A phenylalanine on one helix of the target lay amid a hydrophobic patch, flanked by exposed strand edges and acidic loops. The target was an SseB protein N-terminal domain-containing protein from Planctomycetia, and the binder was a 66-residue minibinder.

Target sequence: MSDSTESLESQLATAIEQRDAVLVRQLFEAAEFVLLTMSDDEDDDDEGANVFSTDLDGMHLVVAFTSEQTAGDFVHSMEEYYEEGDEIEGYVLDGDALLQYMPPEHGLFLNPESEQSLVIDHELLELVQKSEV

Starting binder sequence: SKERWIVTSLEKKKDENGYTYSVIDFLVIVEDDDGISDYYLRFYAFIRLKPKLLAPEKRFKFKKKQ

Predicted complex (target, then binder):
């Protein structure tokens, strides 16, 4: 049986464009995401880590990736800037966990730099969080 | 269009509660049908995840290029 399907990113792009929160939620439930975290060079506190975010066109966005590869490509593009003491690590979580731990009034910037980049504004993300499929 | 992201600065700061965060500035270069343009974009490593989310077995370091 041949199982040729659109990529996750392509399906997300369509669902986001249509603002179809139920479909976005279904896609998240089937996916894993990578967050980038950065530790301090003298941080002995293991209770938490800071994840990347940005402000784009007045939107507050948490940065995440749909694969280790897109996360790695982003990190490697800036690898020559980092010297001793600066470390960026990846952190894998499933889509349900990502949705549960998103800060309030934040959207999501998926796969920055990549041709697969997507933005979910906070209004749509809130609808996704409230969806039950 | 194609985008290329170049880190131009990285700075560590303290927030109002004393937590350390990072500010990273990018120069983003965009090539599209109209040519090449650029803009700056600032990222923050600021939002703390809950401790349960940060289980050590879910962390990884990125492989170095050869």
């Amino acid at each position: 049986m041949s199982d040729s399907t659109e990529s996750l990113e392509s399906q997300l792009a369509t669902a986001i464009e249509q603002r179809d929160a139920v479909l976005v939620r279904q896609l998240f439930e089937a996916a894993e995401f990578v967050l980038l975290t950065m530790s301090d060079d003298e941080d002995d506190d293991d209770e938490g880590a800071n994840v990347f975010s940005t402000d784009l066109d007045g939107m507050h966005l948490v940065v995440a990736f749909t694969s280790e590869q897109t996360a790695g490509d982003f990190v490697h593009s800036m690898e020559e800037y980092y010297e001793e003491g600066d470390e960026i690590e990846g952190y894998v979580l499933d889509g349900d966990a990502l949705l549960q731990y998103m800060p309030p009034e934040h959207g999501l910037f998926l796969n920055p730099e990549s041709e697969q980049s997507l933005v979910i504004d906070h209004e749509l993300l809130e609808l996704v969080q409230k969806s039950e499929v | 269009s194609k985008e290329r992201w170049i880190v131009t600065s990285l700075e560590k700061k303290k927030d109002e509660n004393g937590y350390t965060y990072s500010v990273i500035d990018f120069l983003v270069i965009v090539e599209d049908d109209d040519g090449i343009s650029d803009y700056y974009l600032r990222f923050y490593a600021f939002i703390r995840l809950k401790p349960k989310l940060l289980a050590p077995e879910k962390r990884f370091k990125f492989k170095k290029k050869q």

That phenylalanine, Phe74, met the binder's Trp5, Phe26 and Phe43. The binder's third strand paired with the target's backbone at Ala49, Val51 and Ser53, and its fourth at Gly90. All structures and binding effects here, however believable, were computed rather than measured.

The first mutant had methionine in place of Lys52 and tryptophan in place of Arg59; predicted binding was preserved. Binder position 52 had little contact to lose. Tryptophan gave up a salt bridge to the target's Glu89 but lay against both Glu89 and Tyr91, so packing may have compensated. The start remained the working design, the one on which each new mutant was built.

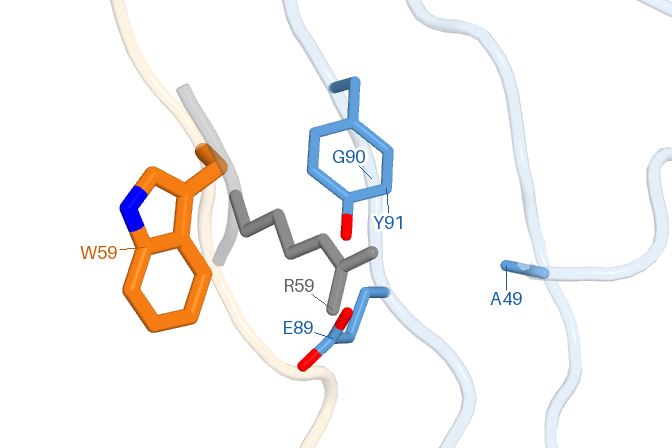
Tryptophan (orange) in place of Arg59 (gray), with the target's Glu89, Gly90 and Tyr91 in blue. Dashes in these pictures mark polar contacts in a single prediction; the discussion ignores those that don't recur across predictions.

A variant with leucine in place of Phe26 and glycine in place of Arg59 showed a loss in computed affinity. Phe26 had touched the target's Phe74 and Met78, and Arg59 its Glu89 and Tyr91. Smaller residues could have thinned both contacts, but the mutant could not be placed reliably, leaving the cause uncertain.

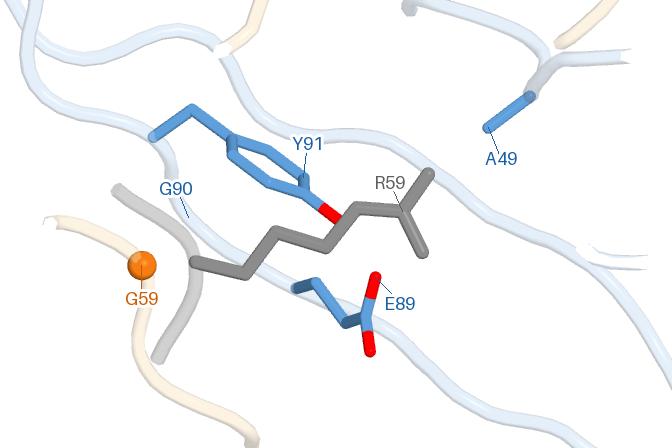
Glycine in place of Arg59, with the target's Glu89, Gly90 and Tyr91.

Isoleucine in place of Ala55 gave no change in predicted binding. A backbone hydrogen bond to the target's Tyr91 disappeared, while the binder's Pro56 settled against that ring. The larger side chain only grazed the target's Leu93, and it was not kept.

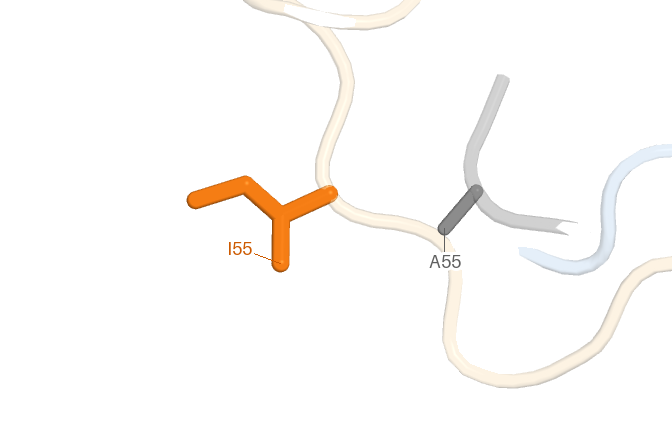
Isoleucine in place of Ala55, with the old binder laid onto the new pose.

With glycine in place of Phe46 and lysine in place of Pro51, the binder was predicted to bind far better. Proline had made no lasting contact, whereas lysine lay along the target's Glu47, Gly48 and Ala49 and formed a backbone hydrogen bond with Glu47. Glycine retained the backbone bond to the target's Val51. Proline lacks an amide hydrogen and restricts the chain, so removing it plausibly extended the strand pairing, although neither replacement was tested alone. Both entered the working design.

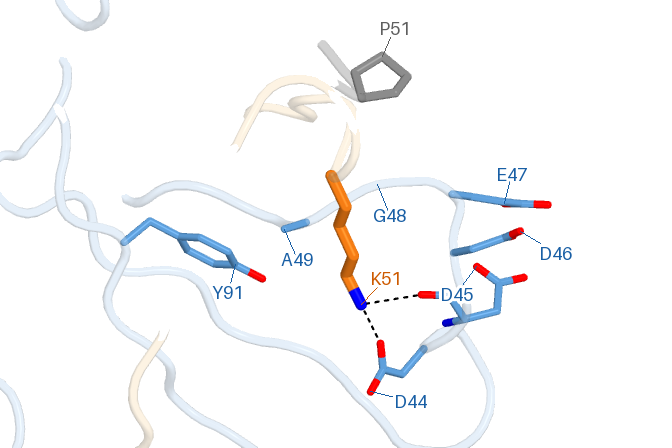
Lysine in place of Pro51, with the target's Asp44 through Ala49.

The next mutant had leucine in place of Lys58 and methionine in place of Phe60; modelled binding held steady. Leucine lost the backbone bond to the target's Val92 and rested on its Glu89 and Tyr91 instead. Methionine kept phenylalanine's contacts with the target's Glu68 and Gly90 and added Ala71. Neither was carried forward.

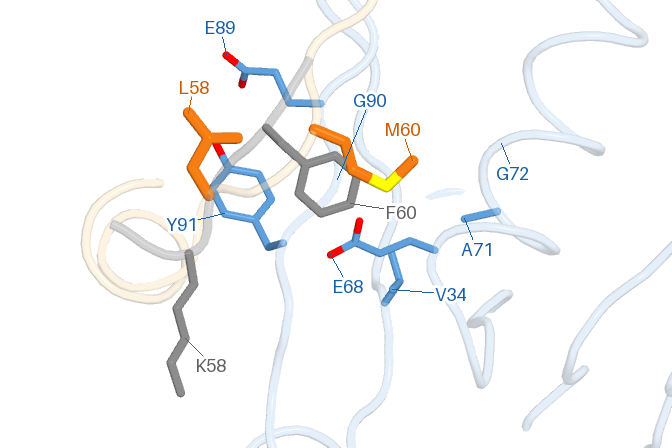
Leucine in place of Lys58 and methionine in place of Phe60, with the target's Glu68, Ala71 and Glu89 through Tyr91.

Assessed against the target, asparagine in place of Arg42 brought a loss in predicted affinity. Both residues made the same backbone hydrogen bond to the target's Thr54, so the contacts did not explain the result. Losing a positive charge against so acidic a protein was one possible cause.

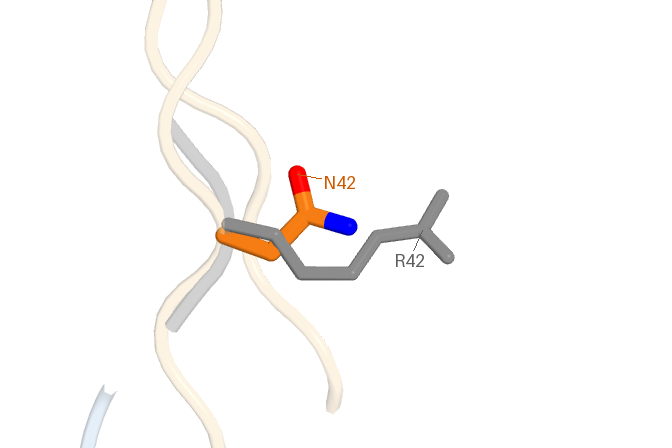
Asparagine in place of the binder's Arg42.

Proline in place of Lys50 made no difference to expected binding and was set aside. Both residues merely brushed the target's Glu47 and Gly48. This position apparently asked little of its side chain, and could accommodate even proline.

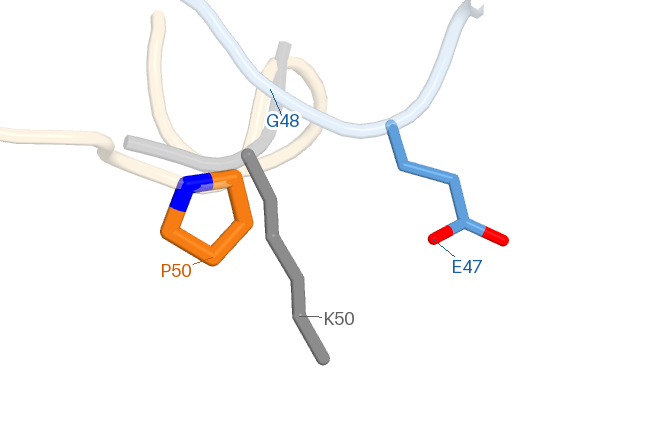
Proline in place of Lys50, with the target's Glu47 and Gly48.

As for isoleucine in place of Phe60, the binder was computed to bind about as well as before. Isoleucine maintained the packing against the target's Glu68 and Gly90 and the backbone bond to Gly90, and also reached Val92. Like methionine earlier, it suggested that an aromatic ring was optional here. The working design kept Phe60.

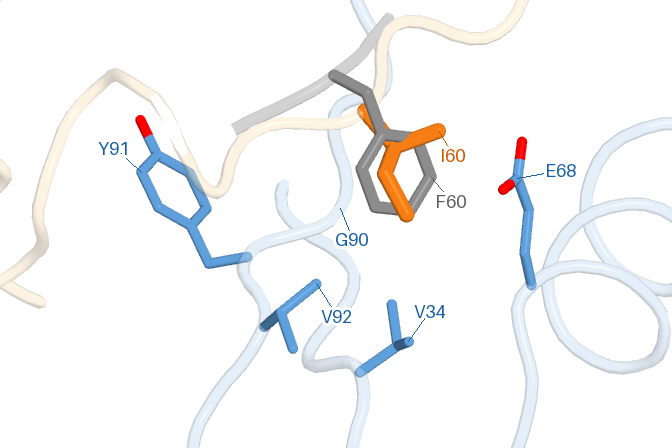
Isoleucine in place of Phe60, with the target's Val34, Glu68, Gly90 and Val92.

Another mutant had leucine in place of Tyr21 and serine in place of Arg48; predicted binding was greatly diminished. Arginine had lain against the target's Gly48 and hydrogen-bonded to its Asn50, while the short serine scarcely reached that strand. Leucine lost tyrosine's faint contact with the same Asn50. The contacts made arginine the likelier loss, but the two effects could not be separated.

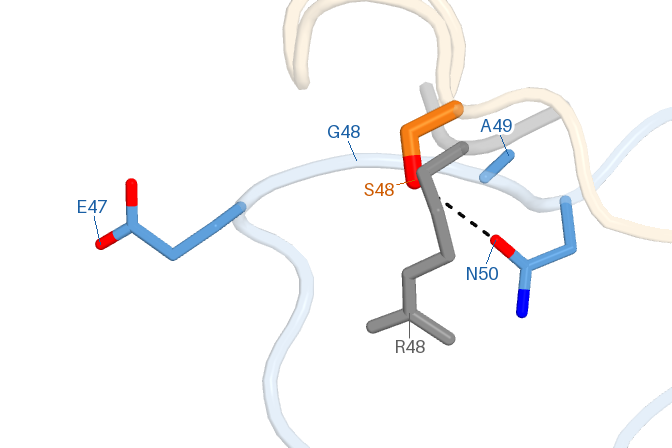
Serine in place of Arg48, with the target's Glu47 through Asn50.

The variant with isoleucine in place of Phe43 showed no change in modelled affinity. The ring had spanned the target's Thr54, Val63, Phe74, Phe109 and Pro112, whereas isoleucine met only Phe52 and Phe74. A smaller hydrophobic group seemed adequate in this setting, as contacts shifted elsewhere, but the working design retained Phe43.

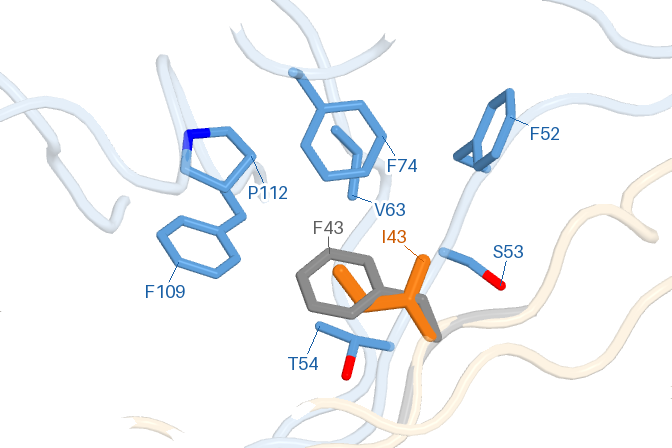
Isoleucine in place of Phe43, with the target's Phe52, Val63, Phe74 and Phe109.

Histidine in place of Lys65 left predicted binding unchanged and was not adopted. Both residues leaned on the target's Glu79 and bonded to it through the backbone, an interaction that need not depend on the side chain.

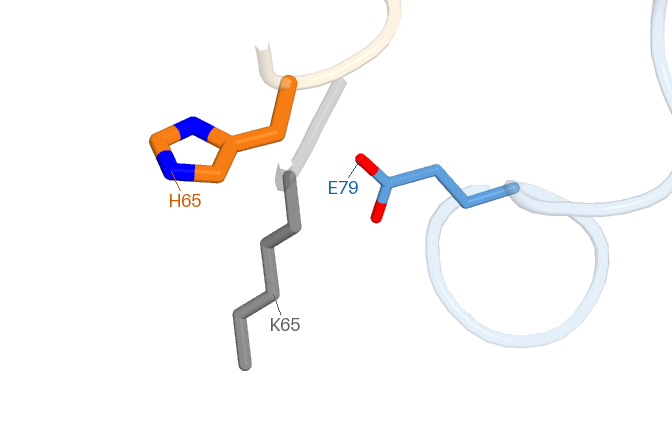
Histidine in place of Lys65, with the target's Glu79.

With asparagine in place of Ala55, the binder ended up binding better in the prediction. Like alanine, asparagine hardly met the target's Tyr91, so local contacts offered no explanation. Salt bridges appeared from the binder's Lys14 and Lys58 to the target's Asp43 and Glu32, respectively, though each had appeared before without benefit. Asparagine may have favored a loop shape that alanine and isoleucine did not. It joined the working design.

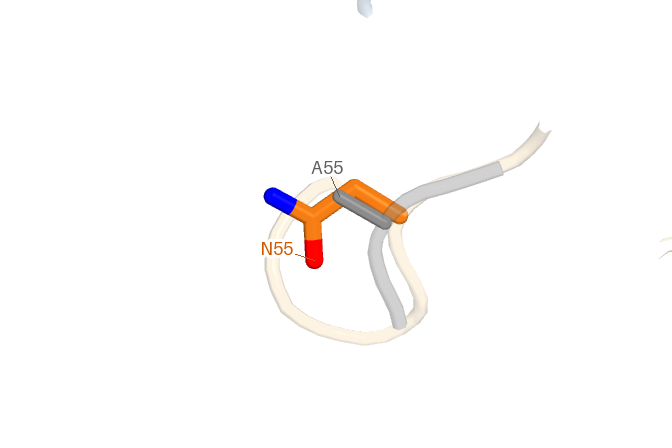
Asparagine in place of the binder's Ala55.

A further mutant combined isoleucine in place of Phe43 with lysine in place of Leu54; computed binding fell sharply. Isoleucine again met only the target's Phe52 and Phe74, while lysine abandoned leucine's packing against its Tyr91. The binder's Lys51 also lost its backbone bond to the target's Glu47. Since isoleucine alone had been tolerated, suspicion fell on losing Leu54, although the combination, now alongside Asn55, could have been responsible.

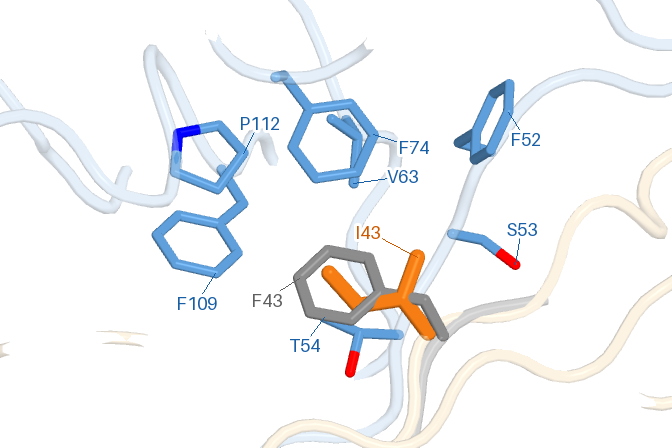
Isoleucine in place of Phe43, with the target's Phe52, Thr54, Phe74 and Pro112.

Tyrosine in place of Phe43, evaluated against the target, caused a large loss in predicted affinity. The ring still touched the target's Thr54, Val63, Phe74 and Pro112, but no longer Phe109, and the binder's Ile24 parted from the target's Met78. A hydroxyl is costly to bury without a partner, which could explain why this hydrophobic pocket had accepted isoleucine alone yet disfavored tyrosine.

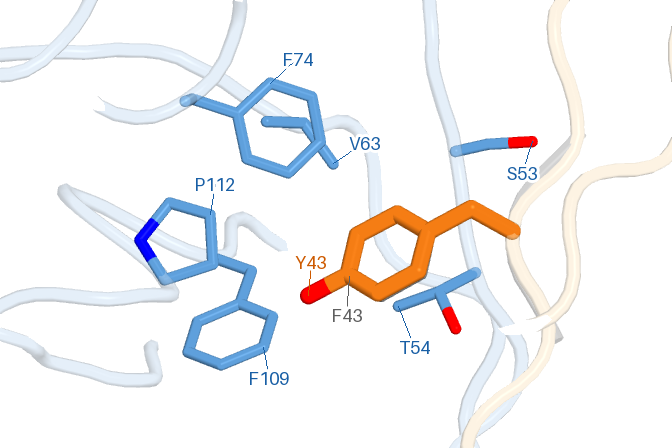
Tyrosine in place of Phe43, with the target's Val63, Phe74, Phe109 and Pro112.

Tyrosine in place of Ser22 made a better predicted binder. Serine had only just reached the target's Met38. Tyrosine covered the target's Met38, Ser39 and Asp86, and hydrogen-bonded to Asp86 and to the backbone of Ser39 and Asp40. The ring presumably filled vacant space, and here the hydroxyl had polar partners available. The working design took on this replacement.

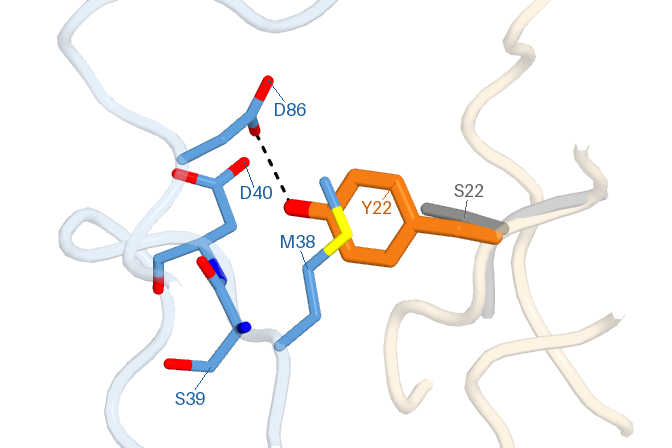
Tyrosine in place of Ser22, with the target's Met38, Ser39, Asp40 and Asp86.

As for arginine in place of Lys65, the binder was expected to bind much as before. Arginine lost the backbone bond to the target's Glu79 and only skimmed that residue, suggesting that this contact near the binder's end mattered little. Lysine stayed.

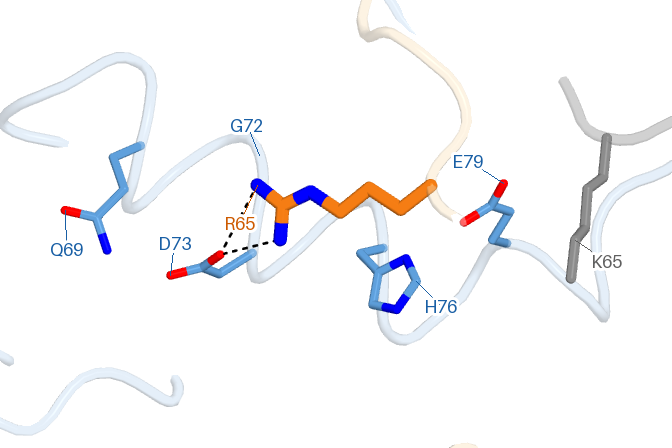
Arginine in place of Lys65, with the old binder laid onto the new pose and the target's His76 and Glu79 shown.

The best design overall, predicted to bind far better than the start, carried tyrosine in place of Ser22, glycine in place of Phe46, lysine in place of Pro51 and asparagine in place of Ala55.

Final binder sequence: SKERWIVTSLEKKKDENGYTYYVIDFLVIVEDDDGISDYYLRFYAGIRLKKKLLNPEKRFKFKKKQ

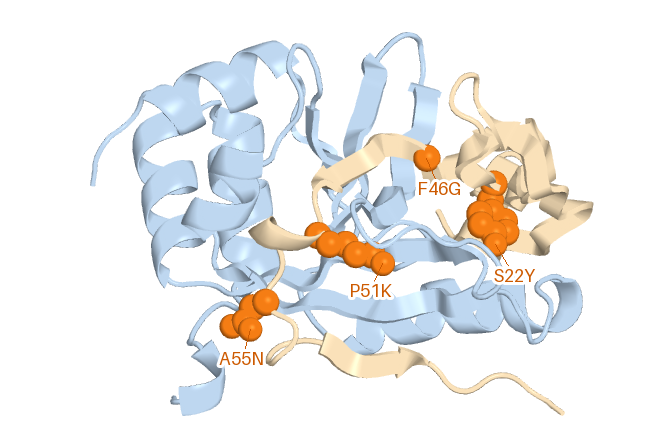
The whole final complex, with the target pale blue, the binder pale orange and the side chains that differ from the start as orange spheres.

The predictions favored a binder that paired with both target strand edges, through binder positions 44 to 51 and 58 to 62, and covered the patch around the target's Phe74 with nonpolar side chains such as Phe26 and Phe43. The binder's Trp5 and Phe62 also packed broadly, though neither was varied. At the polar margins of the interface, the preferred binder residues were tyrosine at 22, arginine at 42 and probably 48, asparagine at 55, and lysine at 51 together with glycine at 46. Binder position 60 accepted several hydrophobic side chains, and 50 and 65 tolerated the replacements tried.

The predictions argued against a hydroxyl at binder position 43 and asparagine at 42. Less certainly, because the evidence came from paired replacements, they also disfavored proline at 51, a short side chain at 48, shrinking 26 and 59 together, and a charged residue where Leu54 rested on the target's Tyr91.